Target, a Piwi domain-containing protein from Oikopleura dioica (possibly one domain of it): MNSFELFSRPTMVAGLHFDPESNHRKINAAFSWDSRARKYLTGHRKVESGRNVVKELFKEGIERCSKRASNGAMPERIIIFCFLTAGAQDEENIFNSKYLKSAICGIYEAYNPKLTIIAVRKSNMGFTPPCEQANSTLQFYICPEHINARPFHCDVQLDESNIDEESLQLLCVLLSDQNNLFA
Starting minibinder, 70 residues: MITFSSLSKDNFKEVKKFVKDGKDIKKKLKELVSFFDIPDVELRVKSGDKYNVLIITINGRKYTLFIPKR

The predicted pose of the binder on its target:
């Protein structure tokens, strides 16, 4: 699927990360509400036992974004960036593609948007070759060359829209430059 | 160096594929740049051993991608 086809249907871009000042107790989220994924609203939830925090965040985000969109449409596609701290295994338990899919598809009966889920980590090391074949996922680096920038490692955990590799990589570069999700 | 051992045998086919791949990538980038309304975007494509190397400049900010050759 190329970029024109991807955004020809209602498409949301979302970002998730644990608040670094909350000792992994709070999840921050951002959700795009315009057709060109340039305008975002934010939300947060404290992680608590017995609550599906991801489901709550996405339900609120989808509802608020739909109200701002001129046609009130819910997204048919959601591209989710999960920003992970290196070595933080508890983040991986919650930012798991199966858990995210289950939570989002449980918001409304018969609501089953196509998900693309990308794990993003800032690299503390230089360039690492993208040759990781053990888990069969698409992995790549975005290497900013400006001062004090660190490479991003991107790992495509799920892609139900079957976005072609080159379009997906280019999309990630442009989003990383144009919005604060990758900050 | 251009290659590690064999220069003449398949150089035309490799150059033709590299040019086509570069045009395809440039088209995809132009579509995204137009969609997001991003000014001042440039693309350079370099052929490496196992990868095509993309250098994308957005208002002076450079980003490098490594696209595996097929």
């Amino acid at each position: 699927m190329n970029s024109f086809e991807l955004f020809s249907r209602p498409t949301m871009v979302a970002g998730l990360h644990f608040d670094p000042e909350s000792n992994h107790r709070k999840i921050n989220a951002a959700f795009s509400w315009d057709s060109r994924a340039r305008k975002y609203l934010t939300g947060h939830r404290k992680v608590e036992s017995g609550r599906n925090v991801v489901k709550e965040l996405f339900k609120e985000g989808i509802e608020r974004c739909s109200k701002r969109a001129s046609n009130g449409a819910m997204p048919e596609r959601i591209i989710i960036f999960c920003f992970l701290t290196a070595g933080a295994q508890d983040e991986e338990n919650i930012f798991n593609s199966k858990y995210l899919k289950s939570a989002i598809c449980g918001i409304y009966e018969a609501y089953n948007p196509k998900l693309t889920i990308i794990a993003v980590r800032k690299s503390n090391m230089g360039f690492t070759p993208p040759c990781e074949q053990a888990n069969s996922t698409l992995q790549f680096y975005i290497c900013p060359e400006h001062i004090n920038a660190r490479p991003f490692h991107c790992d495509v955990q799920l892609d139900e829209s079957n976005i072609d590799e080159e379009s997906l990589q280019l999309l990630c570069v442009l989003l990383s430059d144009q919005n604060n999700l990758f900050a | 160096m251009i290659t590690f051992s064999s220069l003449s045998k398949d150089n035309f086919k490799e150059v033709k594929k590299f040019v086509k791949d570069g045009k395809d990538i440039k088209k995809k980038l132009k579509e995204l740049v137009s969609f997001f309304d991003i000014p001042d975007v440039e693309l350079r494509v370099k052929s490496g051993d196992k990868y095509n190397v993309l250098i994308i400049t957005i208002n002076g900010r450079k980003y490098t991608l490594f696209i595996p050759k097929r």

Piwi proteins are best known for working with small guide RNAs. The site here combines the target's N-terminal segment (S3, F4, F7), the loop around R36, the strand and loop running from Y141 to E145, and a helix from E165 to Q178. That helix has a greasy face (L170, L171, V173, L174) and acidic residues near both ends (E165 and E166, then D177), with D164 just before it.

The starting binder covered this with one helix and two strands. On its helix, L29, L32, F35 and F36 made nonpolar contacts, while K28 formed salt bridges with D164 and E166. On its strand 4, K62 and T64 paired backbone to backbone with the target's E145 and C143, and Y63 and L65 reached V173. Every structure below is a computed model, and every verdict on binding is a prediction drawn from scoring the modelled interface; nothing was measured.

The first mutant carried R61S and L65Q, and its predicted binding was stronger than the starting design's, so it became the baseline. Both residues are on strand 4. R61 had a salt bridge with the target's D177, which S61 all but lost. L65 had packed on I142, Q169 and V173; Q65 kept V173 and added side-chain H-bonds to Q169 and to the backbone of Y141 and C143. A polar side chain probably suits those exposed polar groups better, but the two mutations weren't separated.

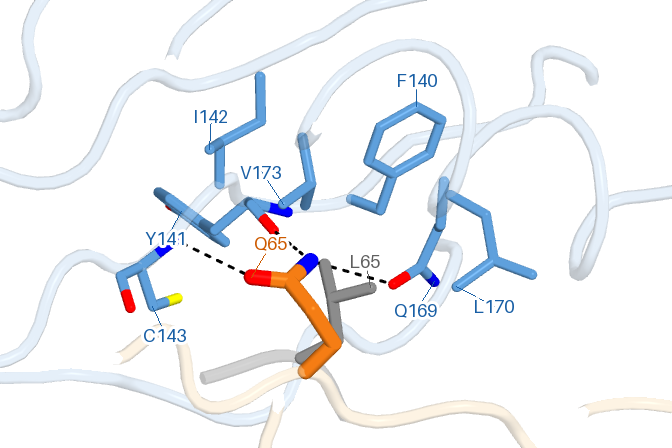
Close-up of L65Q, old side chain gray and new one orange, with the target's Y141, C143, Q169 and V173 among the residues in blue. In every panel, a dashed line is a polar contact in that particular model; the text counts only contacts that most of the models share.

The F35H and Y63T mutant was predicted to impair binding severely, and the baseline stayed put. In the baseline, helix residue F35 packed on F7, S35 and R36, while Y63 on strand 4 touched I142, C143, P144 and V173 and H-bonded to D177. The model couldn't place the mutant confidently, so there are no new contacts to read. Threonine is much smaller than tyrosine and has no ring, which may have cost contact, but the pair can't be untangled here.

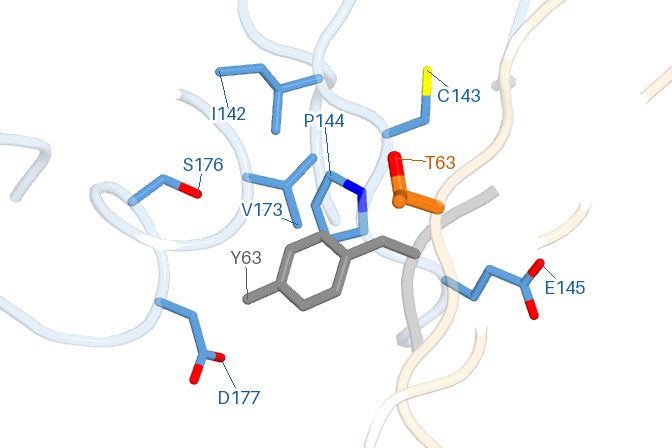
Close-up of Y63T, laid onto the earlier design's pose, near the target's I142, C143, P144, V173 and D177.

With I58R and I67S, predicted affinity decreased sharply, so the baseline was kept. I58 on strand 3 had packed on L174 and D177, and I67 on strand 4 on E166. Again the mutant had no reliable modelled pose. Putting a charged arginine where isoleucine met L174 plausibly hurt, though I67S may have contributed.

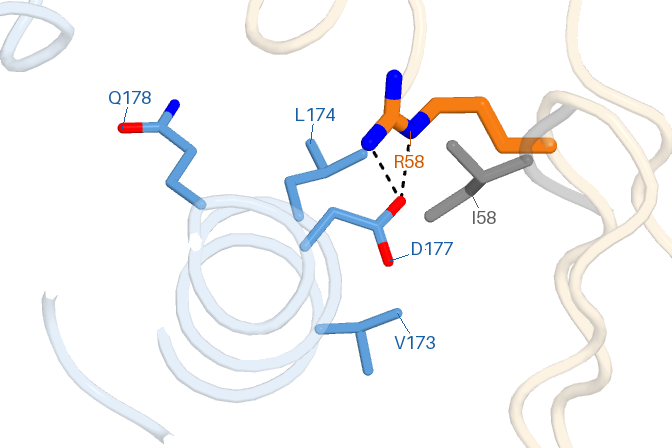
Close-up of I58R with the target's V173, L174, D177 and Q178.

F36W and R70F together were expected to hurt binding badly, and the baseline didn't change. F36, near the end of the helix, had packed on F7, R36, L171, L174 and L175, with its backbone H-bonded to R38. R70, in the C-terminal loop, had a salt bridge with E166. No trustworthy pose came out. Tryptophan is bulkier than phenylalanine and F70 can't pair with an acid, so either mutation could be to blame.

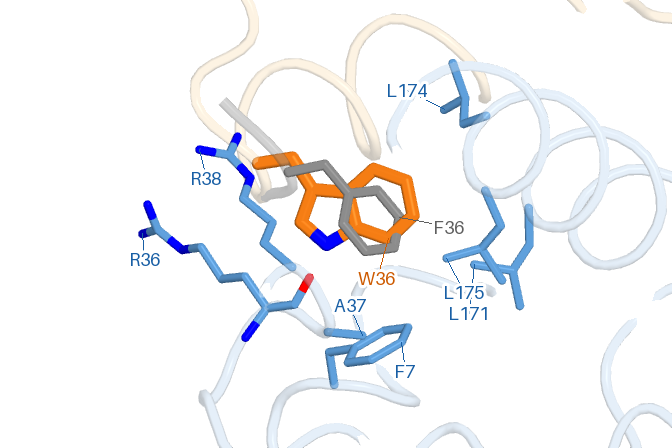
Close-up of F36W with the target's F7, R36, L171, L174 and L175 among the residues drawn.

For K28R plus Y63R, predicted binding was far weaker, and the baseline held. K28 had bridged D164 and E166 from the helix; Y63 had its broad set of contacts from I142 to D177. The model was too unsure of the complex to show what replaced them. K28R keeps the positive charge, whereas Y63R gives up an aromatic ring, so the second looks the likelier culprit, but that is only an inference.

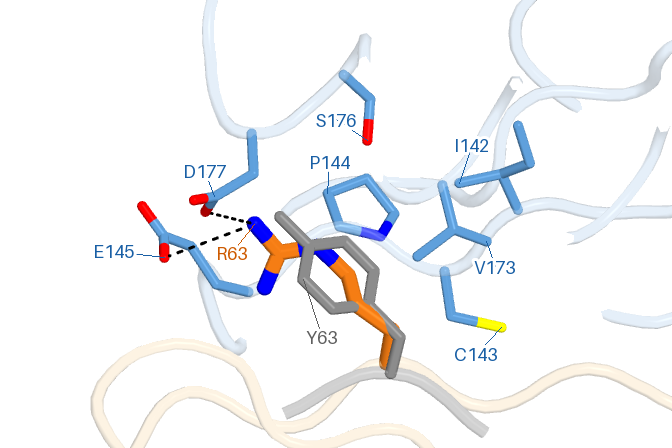
Close-up of Y63R with the target's I142, C143, P144, V173 and D177 among the residues drawn.

D24R, a single mutation, was predicted to improve binding and became the new baseline. D24 sits on the helix and had no steady contact with the target. R24 formed a salt bridge with E166, and I67 also picked up packing on Q169. Swapping a negative charge for a positive one beside an acidic stretch of the target is a sensible explanation.

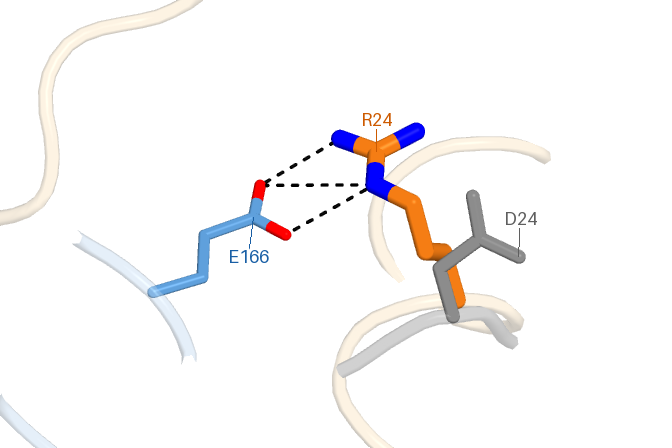
Close-up of D24R beside the target's E166.

E31S left predicted affinity about the same, so the baseline stayed. E31, on the helix, had packed on F4. S31 still did, and its side chain added an H-bond to F4's backbone, while K28's backbone gained one to S3. Those extra polar contacts brought no clear predicted benefit, and the contacts don't say why.

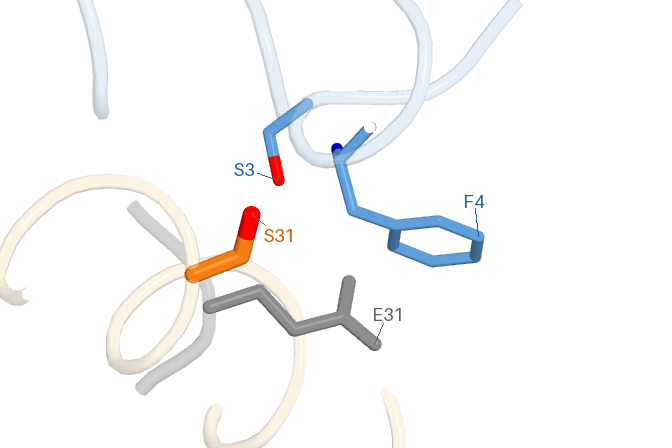
Close-up of E31S with the target's S3 and F4.

Y63M, tested alone, weakened predicted binding, and the baseline was retained. Y63 had packed on I142, C143, P144, V173 and D177 and H-bonded to D177; M63 kept only V173. Elsewhere, I58 lost L174 and Q65 lost its H-bond to C143's backbone, while F35 gained F4. Methionine is greasy but has neither the ring nor the hydroxyl, which fits the narrower footprint.

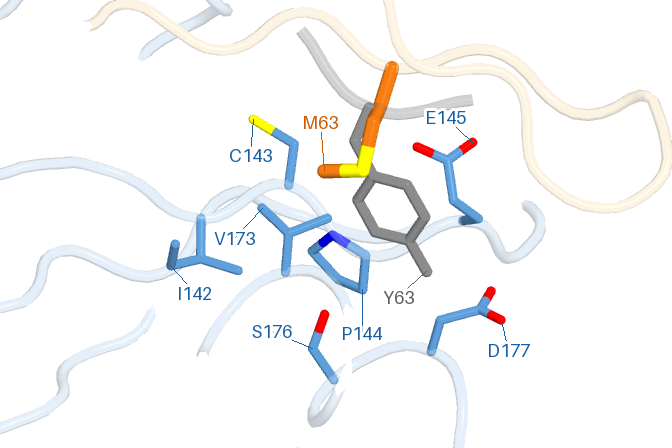
Close-up of Y63M with the target's I142, C143, P144, V173 and D177 among the residues drawn.

Q65S was also made alone, and it was predicted to impair binding severely; the baseline stood. S65 still H-bonded to Q169 and to the backbone of Y141, but it lost the H-bond to C143's backbone and the packing on V173. Y63 also let go of I142. Serine is polar like glutamine but much shorter, so reach probably matters here as well as polarity.

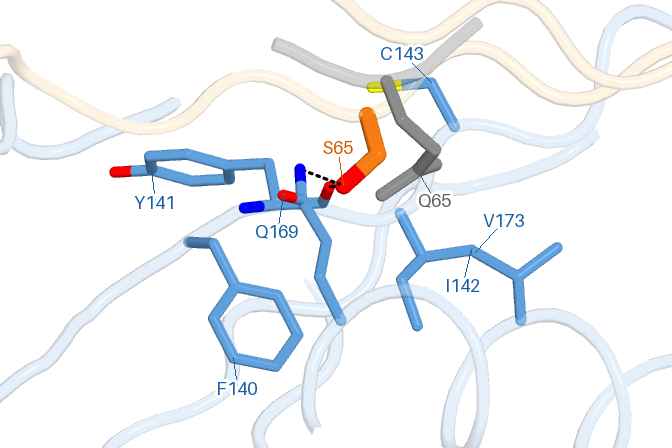
Close-up of Q65S with the target's Y141, C143, Q169 and V173 among the residues drawn.

F66Y made no real difference to predicted binding, and the baseline carried on. F66, on strand 4, had packed on P130, and its backbone H-bonded to Q169. Y66 lost the proline contact but kept the backbone bond, and Y51 picked up P129. Both side chains are aromatic and close in size, so a small effect is unsurprising.

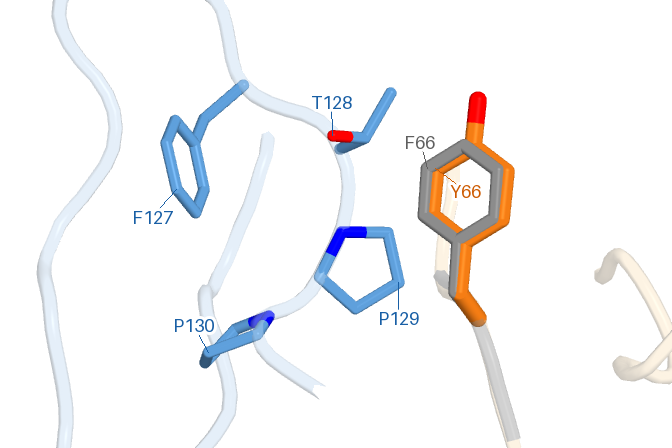
Close-up of F66Y with the target's F127, T128, P129 and P130.

Y51F combined with F66Y was also predicted to bind about as well as the baseline, which remained in place. Y51, on strand 3, had packed on P130 and H-bonded to E132; F51 kept the proline and lost the H-bond. Y66 packed on F127 and held its backbone bond to Q169. The H-bond to E132 apparently counted for little in the prediction.

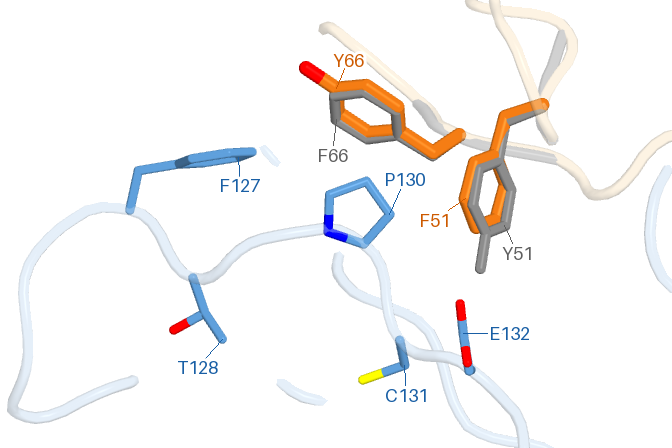
Close-up of F66Y and Y51F with the target's F127, T128, P130, C131 and E132.

R24W with R70P was expected to hurt binding a great deal, so the baseline was unchanged. Both arginines had formed salt bridges with E166, one from the helix and one from the C-terminal loop. The model settled on no dependable pose. Neither tryptophan nor proline carries a charge, so losing both partners of E166 is a reasonable explanation, with the shares unknown.

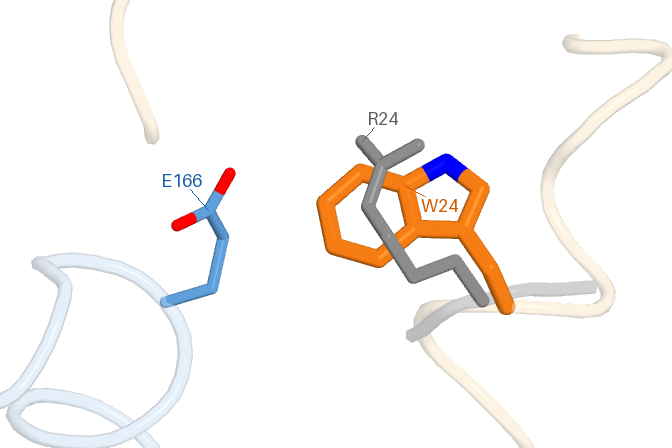
Close-up of R24W beside the target's E166.

I67V came out level with the baseline in predicted affinity and wasn't carried forward. I67, on strand 4, had packed on E166 and Q169. V67 kept E166 and lost Q169, while F35 gained F4. Valine is only slightly smaller and just as nonpolar, which fits the flat result.

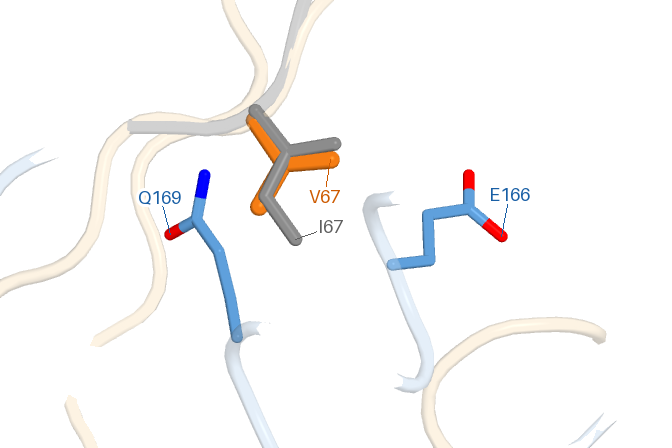
Close-up of I67V with the target's E166 and Q169.

E31D and Y63K together made predicted binding much weaker, and the baseline survived. D31 made only marginal contact with F4. K63 had a salt bridge with D177 and kept V173, but lost I142, C143 and P144. T64's H-bond to E145 and Q65's to the backbone of C143 went too. A charge pairing with D177 seemingly didn't make up for the lost tyrosine contacts, although E31D may share the blame.

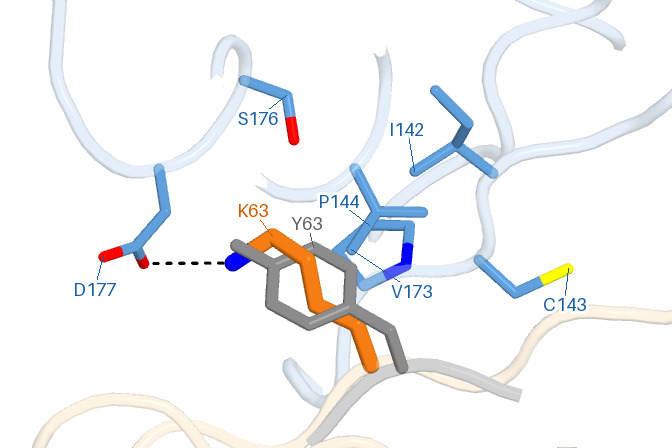
Close-up of Y63K with the target's I142, C143, P144, V173 and D177 among the residues drawn.

For E31A plus L32H, predicted affinity dropped heavily; the baseline stayed. E31 had packed on F4, and L32, its neighbor on the helix, on S3, L170, L171 and L174. No confident model of the complex emerged. Since E31S alone had been neutral, L32H is the stronger suspect: histidine is more polar than leucine and faces a leucine-rich surface. Alanine isn't serine, though, so doubt remains.

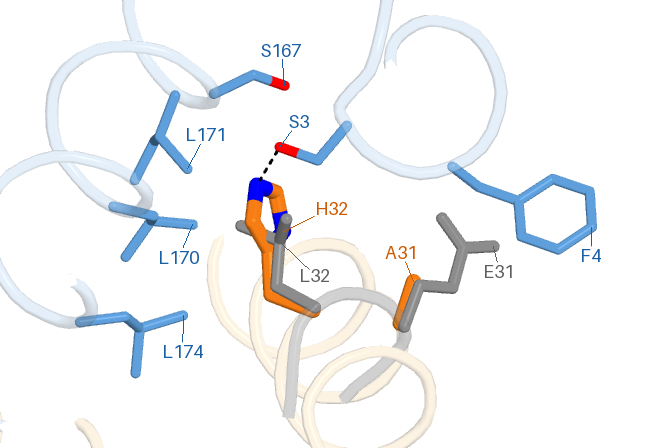
Close-up of L32H and E31A with the target's S3, F4, L170, L171 and L174 among the residues drawn.

F35H and S61R gave stronger predicted binding, and this mutant became the baseline. H35 still packed on F7 and added a side-chain H-bond to the backbone of S35. R61 restored the salt bridge with D177. E31 also gained H-bonds to S3 and to F4's backbone, and K28's backbone one to S3, while F66 lost P130. New polar contacts and an opposite-charge pair both make sense as causes, but the credit can't be divided.

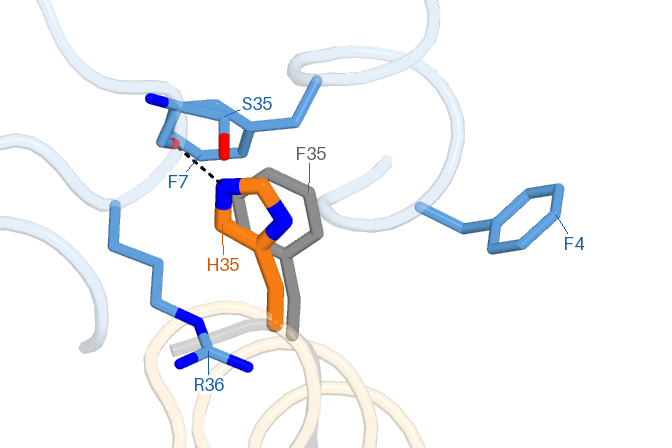
Close-up of F35H with the target's F4, F7, S35 and R36.

Y63T with F66Y was predicted to impair binding, and the baseline was kept. T63 packed only on P144 and V173, losing I142, C143 and D177. Y66 lost its backbone H-bond to Q169, leaving only marginal contact there. On the helix, K28's backbone bond to S3 and E31's bond to F4's backbone vanished as well. F66Y alone had been neutral on an earlier baseline, so the smaller, ringless T63 is the likelier cause.

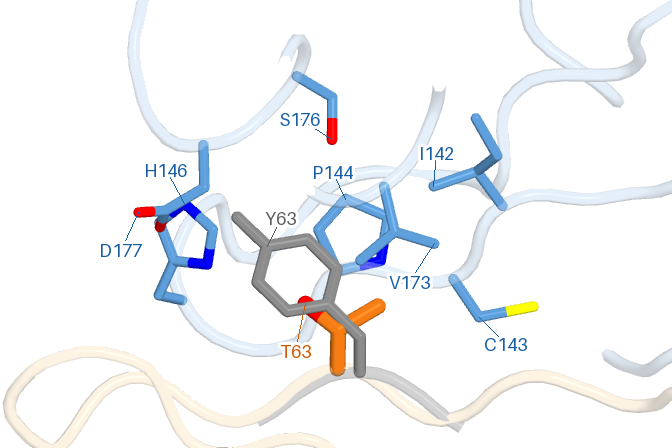
Close-up of Y63T with the target's I142, C143, P144, V173 and D177 among the residues drawn.

I25V produced no meaningful change in predicted binding, so the baseline stayed. I25, on the helix, had packed on E166, and V25 did the same. The two side chains differ little in size and are equally nonpolar.

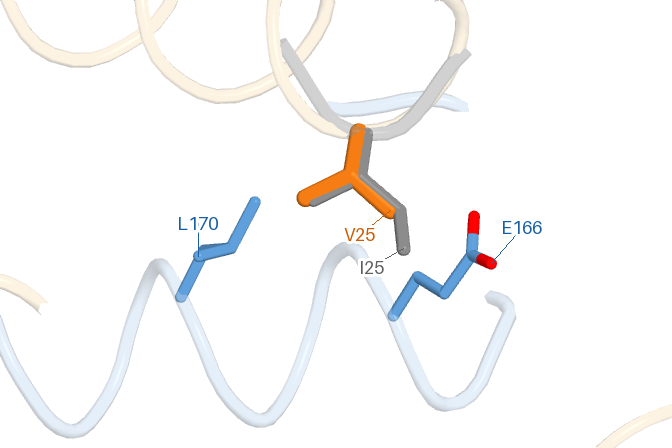
Close-up of I25V with the target's E166 and L170.

The best design overall was therefore the F35H and S61R mutant, predicted to bind far better than the start. It differs from the start by D24R, F35H and L65Q, with R61 back to its original identity: MITFSSLSKDNFKEVKKFVKDGKRIKKKLKELVSHFDIPDVELRVKSGDKYNVLIITINGRKYTQFIPKR

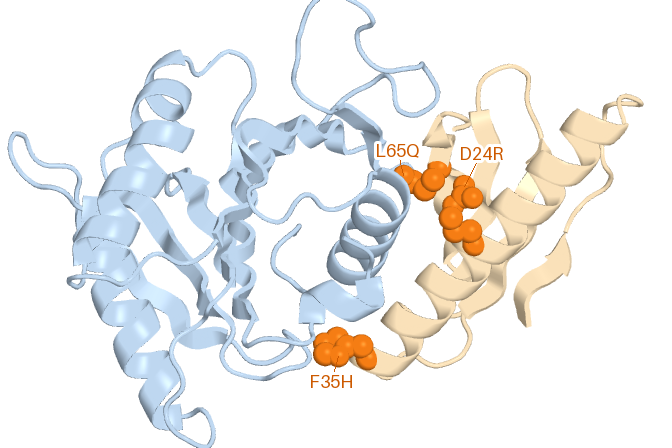
The whole final complex, target pale blue and binder pale orange, with the side chains that differ from the start as orange spheres.

So what does this target want, going by the predictions? Keep tyrosine at 63. It spans I142 to V173 and reaches D177, and every mutant with M, T, K or R there was predicted to do worse, though only Y63M was tested alone. At 65, favor glutamine, which is polar and long enough to reach Q169, V173 and the backbone of Y141 and C143; serine alone was much worse. Leucine was there at the start, but its replacement came together with R61S.

Put positive charge near D164 and E166. D24R helped by itself, and K28 and R70 bridge the same acids; uncharged replacements at 24 and 70 appeared only in mutants that fared badly, always as part of a pair. R61 can pair with D177, but its value is unsettled because both changes there came with others.

Keep L32, F36 and I58 nonpolar against the target's leucines, and be wary of extra bulk at 36; the evidence for all three comes from pairs. Position 35 accepts phenylalanine or histidine, with histidine in the best design. Valine is a safe stand-in for isoleucine at 25 and 67, and 51 and 66 seem content with either phenylalanine or tyrosine. E31 tolerated serine, while alanine and aspartate there remain unresolved. Above all, avoid trading a broad aromatic contact for a small or charged side chain at 63, or shortening the polar one at 65.